Side-chain replacements in a minibinder against a bacterial MIP18 family-like protein

The site on this bacterial MIP18 family-like domain-containing protein posed a mixed chemical problem. Loops rich in proline and leucine lay beside a helix bearing both small and charged side chains, so an 88-residue helical binder had to cover nonpolar surface while accommodating nearby polar groups. All structures and binding effects described here were computed, and none was measured.

Target sequence: MSLVSHEERILDALRAVIDPELGVNVVDLGLVYSAVALPNGDIAVQMTMTTPLCPLSAHLRAEAQSALRRAFPDVRVIDVQIVWEPPWDPSMMSDRARRALGWRE

Starting binder sequence: ESRYLRAVENMDSDYSREELRDTVGFYAEDIQRARRRGSEEMLRLVREHFIAFLRKFRLSRDEVRRYLEEFFDDEDFVEFVIDMLFNN

Modelled complex:
Amino acid sequence: MSLVSHEERILDALRAVIDPELGVNVVDLGLVYSAVALPNGDIAVQMTMTTPLCPLSAHLRAEAQSALRRAFPDVRVIDVQIVWEPPWDPSMMSDRARRALGWRE
Amino acid sequence: ESRYLRAVENMDSDYSREELRDTVGFYAEDIQRARRRGSEEMLRLVREHFIAFLRKFRLSRDEVRRYLEEFFDDEDFVEFVIDMLFNN
Repeated sequence: MSLVSHEERILDALRAVIDPELGVNVVDLGLVYSAVALPNGDIAVQMTMTTPLCPLSAHLRAEAQSALRRAFPDVRVIDVQIVWEPPWDPSMMSDRARRALGWRE
Repeated sequence: ESRYLRAVENMDSDYSREELRDTVGFYAEDIQRARRRGSEEMLRLVREHFIAFLRKFRLSRDEVRRYLEEFFDDEDFVEFVIDMLFNN
């Protein structure tokens, strides 16, 4: 049995979801605020957008749900919610994301 | 701007019927959010992306109505969305 946590597996699946505005996966951007397997085996994800006025939240929800369904085909409920608090901030990005975007400071 | 429409065009064409239904619901929730904010620009952009999604997956008026009715009991809202997508 793998020692990889359920949360780590969920995050790995979400790395396939690319933010179309920045071209970086949502995990490295720090957009995933929580990702859990519930006691009943359902998956719940809370993620945000880089801006509160982004018209792409439906797109990213759909892509995240699809990526999780492919990774966890036997899970009954996969619930991906877009949350707007706290607002996203560039300091939430991983070092990898900062390098990919040319972040200099 | 155009990168948003390209993002929709690049969605995986292998979406299941359930995924298409859920995505219709997600777009409708974004319309509600744009209306609550009073943002005409946000509403226009969400509409554009929703229409692009419908074209890519060839969803008909009747299919979209059926999916919306699965998520929303508000008939006036469902008709508003249908009119916005198909009658202009």

In the starting model, binder helix 1 lay against target P20, E21, P55 and L56. The following loop and helix 2 ran along the target helix from S57 to R70, and the end of helix 2 and part of helix 3 met the target loop around L53 and P55. Each trial was compared with the reference, the best design up to that point. Replacements are always in the binder, and target residues are marked as such.

Trial 1. When introduced together, F26→G + Y67→W had little effect on predicted binding. F26, in helix 2, had rested against target A58, R61, A62 and Q65, whereas glycine only grazed A58. The salt bridge from binder E29 to target R61 also disappeared. Position 67, in helix 4, made no lasting contact before or after. New contacts from binder Y15 to the backbone of target A62 and from binder R37 to target P52 may have offset the missing ring. The starting design remained the reference.

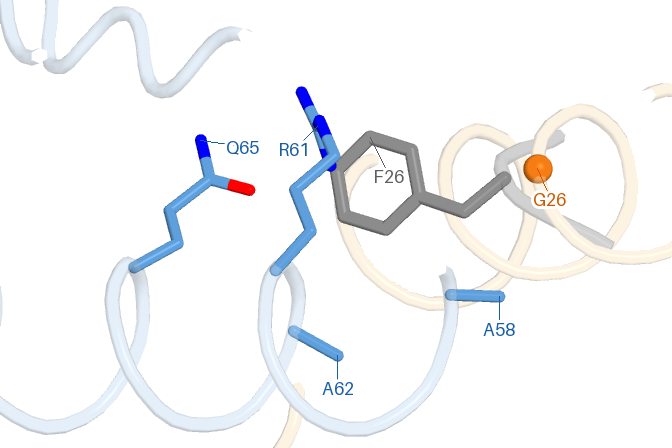
F26→G beside target A58, R61, A62 and Q65, with the old side chain in gray, the new one in orange and target residues in blue. Throughout, dashed lines are the polar contacts of just the one model drawn; the description keeps to bonds found in a majority of the models.

Trial 2. For F26→S + V46→T, predicted binding moved sharply downward, and the pair was dropped. The variant could not be placed on the target with confidence. Both replacements put a hydroxyl where a nonpolar group had been, one facing the target helix and the other, in helix 3, facing target P55. Since glycine had been tolerated at 26, loss of the ring alone seemed an insufficient explanation. Burying a polar group at either position may have been costly.

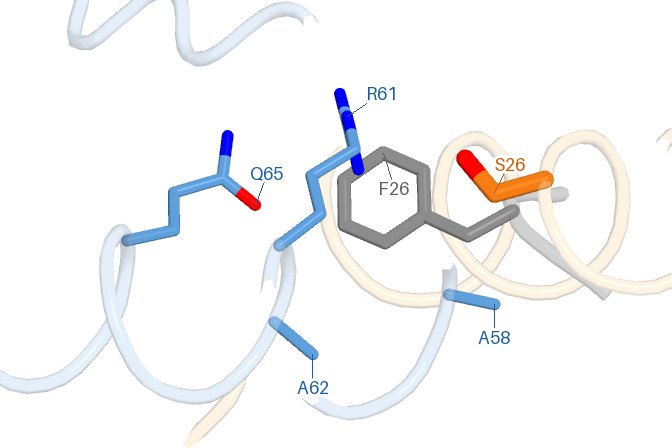
F26→S with target A58, R61, A62 and Q65.

Trial 3. Variant R3→E + L45→M had a predicted affinity similar to that of the reference, which was kept. R3, in helix 1, had lain against target E21 and hydrogen-bonded to its backbone, while glutamate only brushed target P20 and E21. Methionine covered target P55 from helix 3 as leucine had. The arginine contact therefore appeared dispensable, and another long nonpolar side chain seemed acceptable at 45.

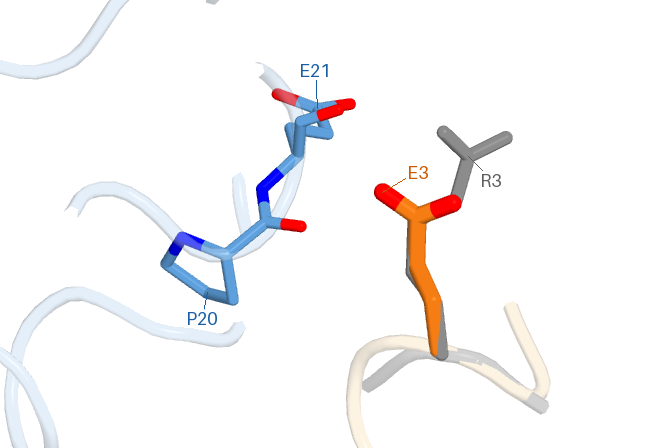
R3→E near target P20 and E21.

Trial 4. Introducing D12→S + F26→W was predicted to improve binding greatly, and this variant became the reference. In the loop, position 12 exchanged a salt bridge with target R70 for a hydrogen bond from its backbone to target E63. Tryptophan met the same target residues as phenylalanine, A58, R61, A62 and Q65, and its broader ring may have covered the alanines and the nonpolar stem of the arginine more fully. Binder M11 also settled against target E63 and binder R37 against target P52, while binder A7 left target H59. Neither replacement was tested alone, so the gain belonged to the pair.

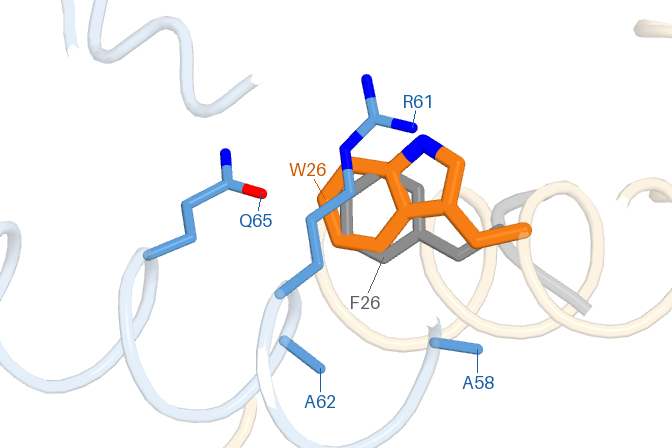
F26→W with target A58, R61, A62 and Q65.

Trial 5. With M42→I + L45→A, predicted binding fell steeply, and neither was retained. These helix 3 positions still touched target L53 and P55, respectively, although binder R37 lost target P52. Alanine offers much less surface than leucine or methionine, and isoleucine has a shorter reach than methionine. Thinner coverage of the target loop was a plausible cause, but the two effects could not be separated.

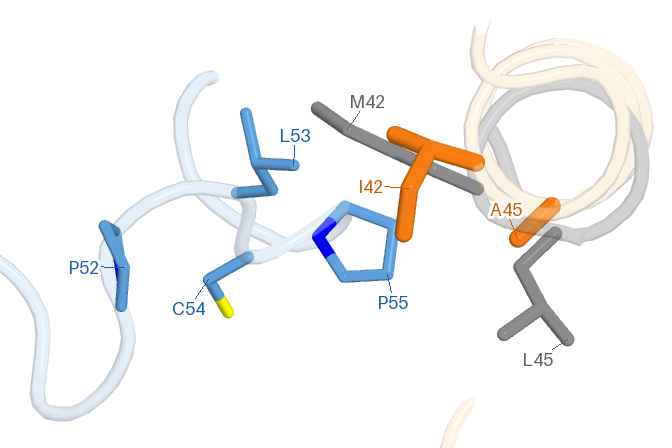
M42→I + L45→A beside target P52, L53, C54 and P55.

Trial 6. Variant Y4→I + D30→L showed far lower predicted affinity than the reference and was set aside. No reliable binding geometry emerged. Y4, in helix 1, had hydrogen-bonded to target E21 and lain against E21, P55 and L56. D30, in helix 2, had accepted a hydrogen bond from the backbone of target A58. Neither new side chain could form such bonds, and either loss might have mattered.

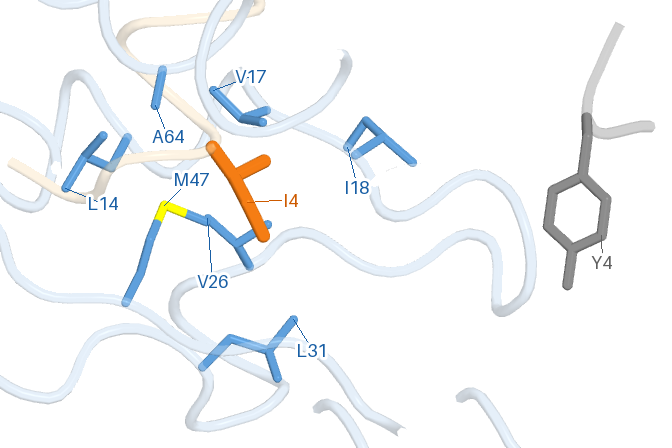
Y4→I with the variant overlaid on the reference pose, showing target L14, V17, I18, V26, L31, M47 and A64.

Trial 7. In this binder, Y4→H + Y27→L was predicted to impair binding, so the reference stood. Histidine preserved the hydrogen bond to target E21 and the contacts with P55 and L56. Leucine, in helix 2, still touched target A58, and binder H49 gained contact with target P55. The contacts thus gave no clear explanation, though both new side chains offered less surface than tyrosine.

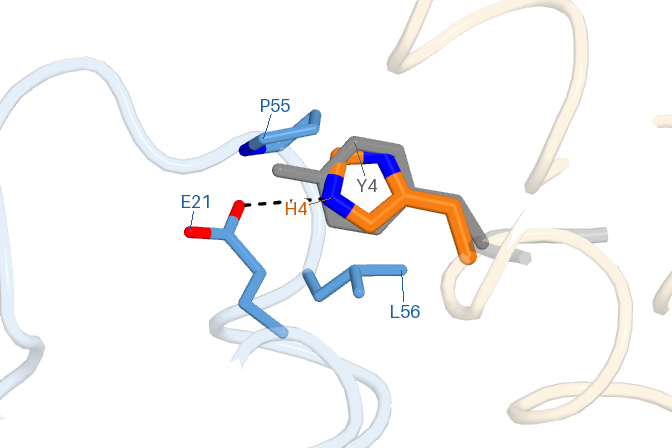
Y4→H with target E21, P55 and L56.

Trial 8. For D14→W, the direction of predicted binding was downward, and aspartate was kept. This loop residue had only skimmed target S66 and R70, and tryptophan found no stable partner. Neighbouring binder Y15 lost its contact with target S66, while binder A7 regained target H59. The bulky ring may have disturbed the loop without burying any useful surface.

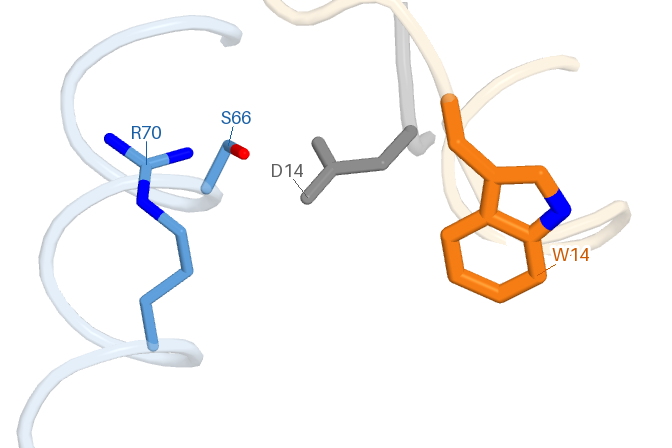
D14→W near target S66 and R70.

Trial 9. Variant R33→P ranked far below the reference in predicted affinity and was discarded. From helix 2, arginine had hydrogen-bonded to the backbone of target P52 and C54 and leaned against target W84. Proline kept none of this and, lacking an amide hydrogen, probably strained the helix too. Binder R37 lost target P52, binder M42 shifted from target L53 to P55, and contacts changed at binder Y4 and H49, suggesting a wider rearrangement.

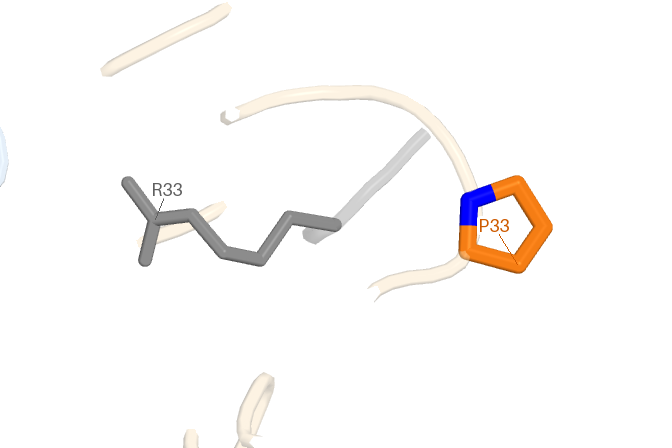
R33→P with the earlier binder overlaid on the new pose and no target residue close enough to draw.

Trial 10. On its own, M11→H was predicted to weaken binding severely, and methionine stayed. Histidine kept this loop position against target H59 and E63 and added a hydrogen bond to E63. However, binder Y15 lost its own hydrogen bond to that glutamate, and new contacts from binder A7 to target H59 and binder M42 to target P55 did not compensate. The rigid, polar ring may have competed with Y15 and fitted less well than flexible methionine.

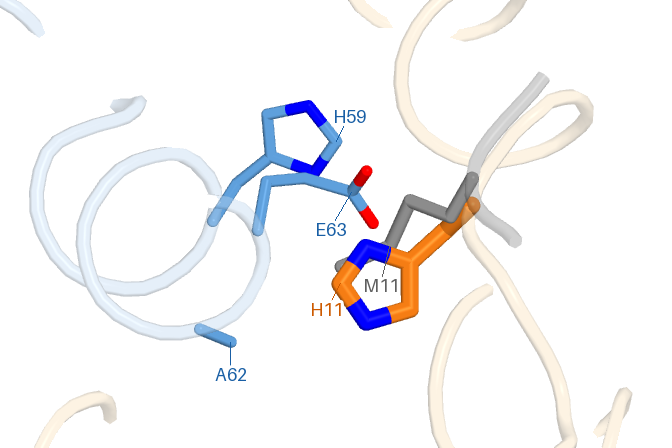
M11→H with target H59, A62 and E63.

Trial 11. With H49→L, predicted binding moved upward, and the variant became the reference. Histidine in helix 3 had made only glancing contact with target L56, whereas leucine nestled against both P55 and L56. With no other replacement present, the gain could be assigned to this position. An aliphatic side chain probably suited the proline and leucine surface better than a polar ring did.

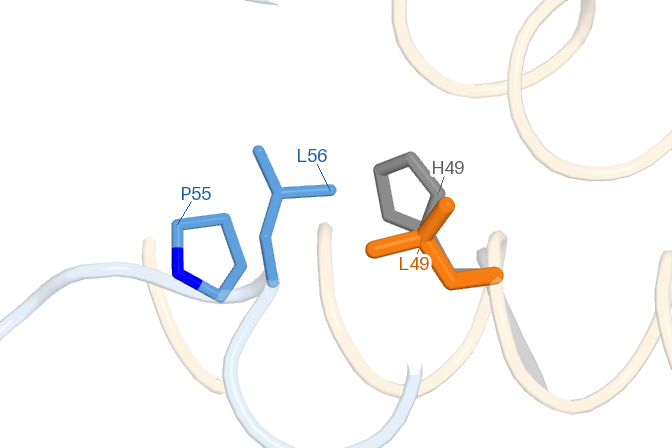
H49→L with target P55 and L56.

Trial 12. Variant Q32→E + R37→M roughly matched the reference in predicted affinity and was not adopted. Both positions lay in helix 2, where 32 made no persistent target contact in either form. Methionine lay along target P52 and L53 as arginine had, suggesting that the arginine's hydrocarbon stem mattered more than its charge.

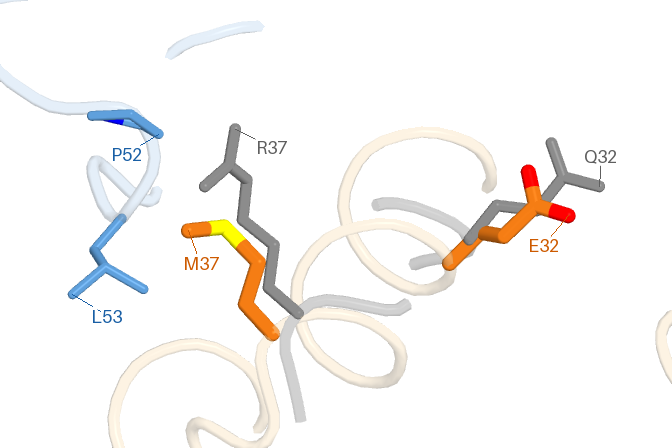
R37→M and Q32→E, with target P52 and L53.

Trial 13. Together, A7→L + W26→K were predicted to impair binding heavily, and both were rejected. The model gave no dependable placement for the variant. A7, in helix 1, had sat against target P20, where leucine may have been too large. Lysine removed the ring from target A58, R61 and A62 and put a positive charge near R61. Either crowding or repulsion could have accounted for the result.

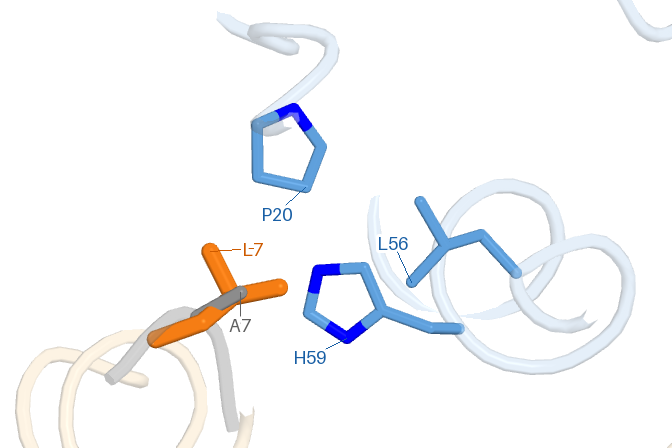
A7→L with the variant overlaid on the reference pose, showing target P20, L56 and H59.

Trial 14. For V8→I + R37→K, predicted binding declined, leaving the reference unchanged. Isoleucine in helix 1 reached target H59, which valine had hardly met, but lysine scarcely touched target P52 and L53. Binder Y15 gained a hydrogen bond to the backbone of target E63, while binder R33 lost its bond to target C54. Lysine had kept the charge without the packing that methionine preserved, which could explain the decline, although V8→I was not excluded as a cause.

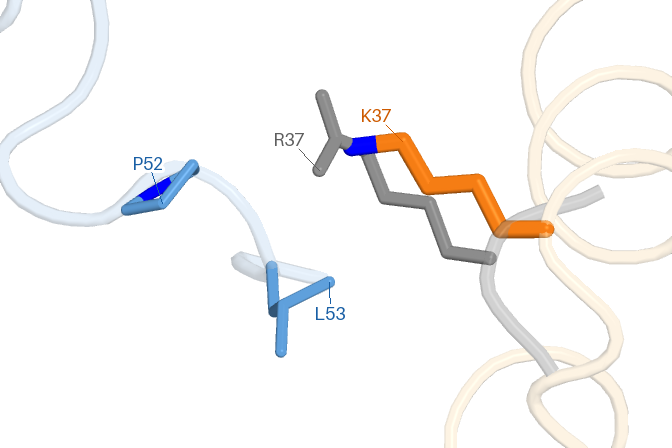
R37→K near target P52 and L53.

Trial 15. Variant S16→D had much the same predicted affinity as the reference and was not carried forward. Neither side chain at this loop position engaged the target consistently, so the added charge presumably faced solvent.

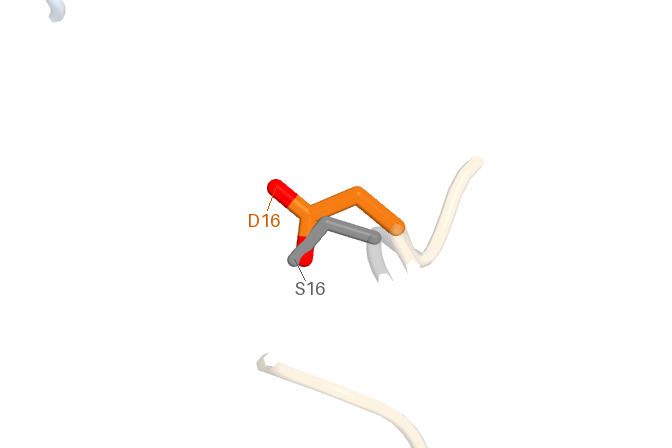
S16→D, with no target residue close enough to draw.

Trial 16. Introducing S2→N had no clear effect on predicted binding, and serine was retained. This exchange of small polar residues near the amino terminus involved no sustained target contact.

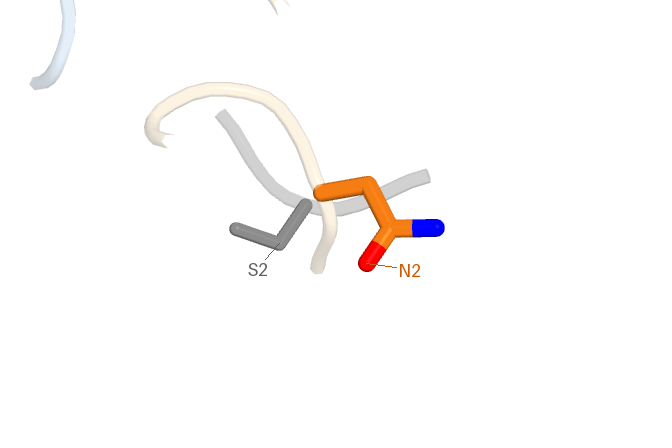
S2→N, with no target residue near enough to be shown.

Trial 17. With R37→M + R66→E, predicted binding stayed level, and the reference was kept. Methionine again covered target P52 and L53, supporting the reading of trial 12. The charge reversal at binder position 66, in helix 4, lay outside the interface.

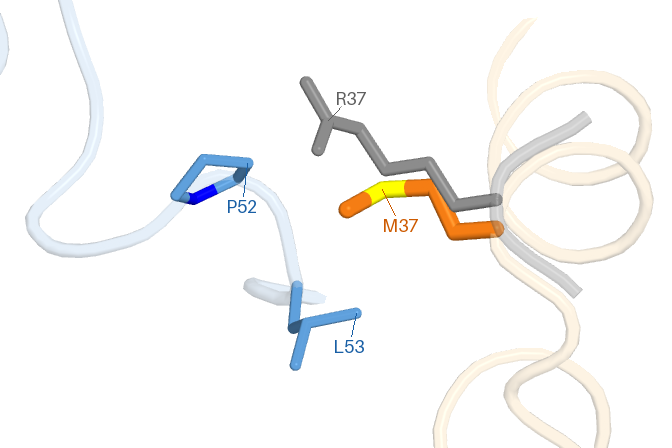
R37→M with target P52 and L53.

Trial 18. Variant R3→Q + D14→S was comparable to the reference in predicted affinity and did not replace it. Glutamine gave up the salt bridge that R3 now formed with target E21, only brushing P20 and E21. Serine lost the faint contacts of D14 with target S66 and R70. As in trial 3, the arginine seemed optional, and position 14 appeared to accept a small residue more readily than tryptophan.

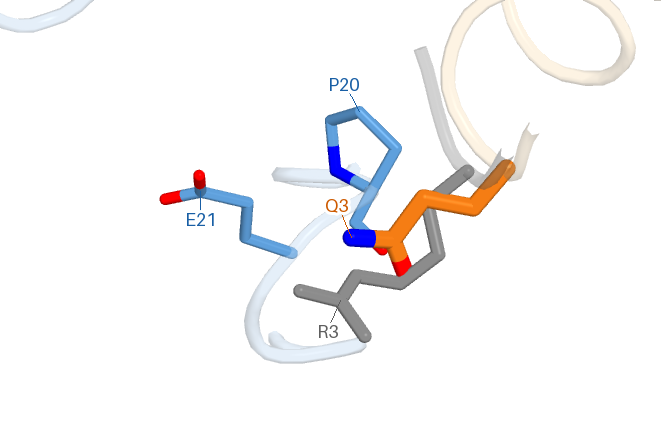
R3→Q near target P20 and E21.

The best design overall was the variant from trial 11, carrying D12→S + F26→W + H49→L. Its interface was modelled with confidence, and its predicted binding was far better than that of the starting design.

Final binder sequence: ESRYLRAVENMSSDYSREELRDTVGWYAEDIQRARRRGSEEMLRLVRELFIAFLRKFRLSRDEVRRYLEEFFDDEDFVEFVIDMLFNN

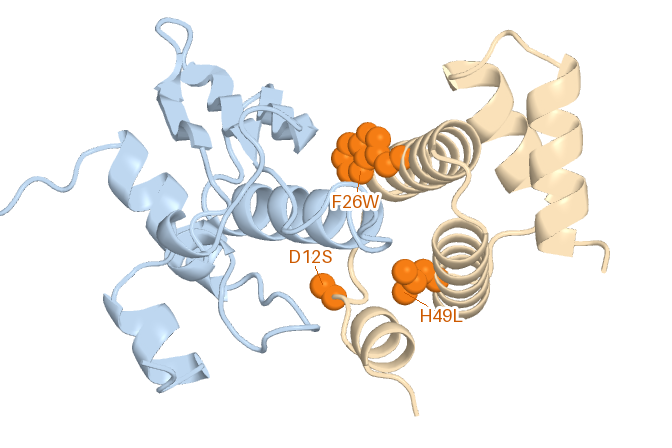
The whole final complex, with the target in pale blue, the binder in pale orange and side chains differing from the start as orange spheres.

For this target, the predictions favored nonpolar coverage of L53, P55 and L56, supplied by binder M42, L45, V46 and L49, with methionine also acceptable at 45. Binder position 37 suited a long side chain able to pack against target P52 and L53, whether arginine or methionine. Along the target helix, they favored tryptophan at binder 26 over target A58, R61 and A62, in combination with serine at 12, and flexible methionine at 11 against target H59 and E63. The preferred polar contacts ran from binder R33 to the backbone of target P52 and C54, D30 to target S57 and A58, Y15 to target E63, and Y4 to target E21. Binder positions 2, 3, 16, 32, 66 and 67 tolerated the replacements tried.

The clearest things to avoid, according to the predictions, were proline at binder 33, histidine at 11 and tryptophan at 14. Paired replacements gave less certain warnings against smaller side chains at 4, 27 and 45, isoleucine at 8 or 42, leucine at 7 or 30, serine or lysine at 26, threonine at 46 and lysine at 37.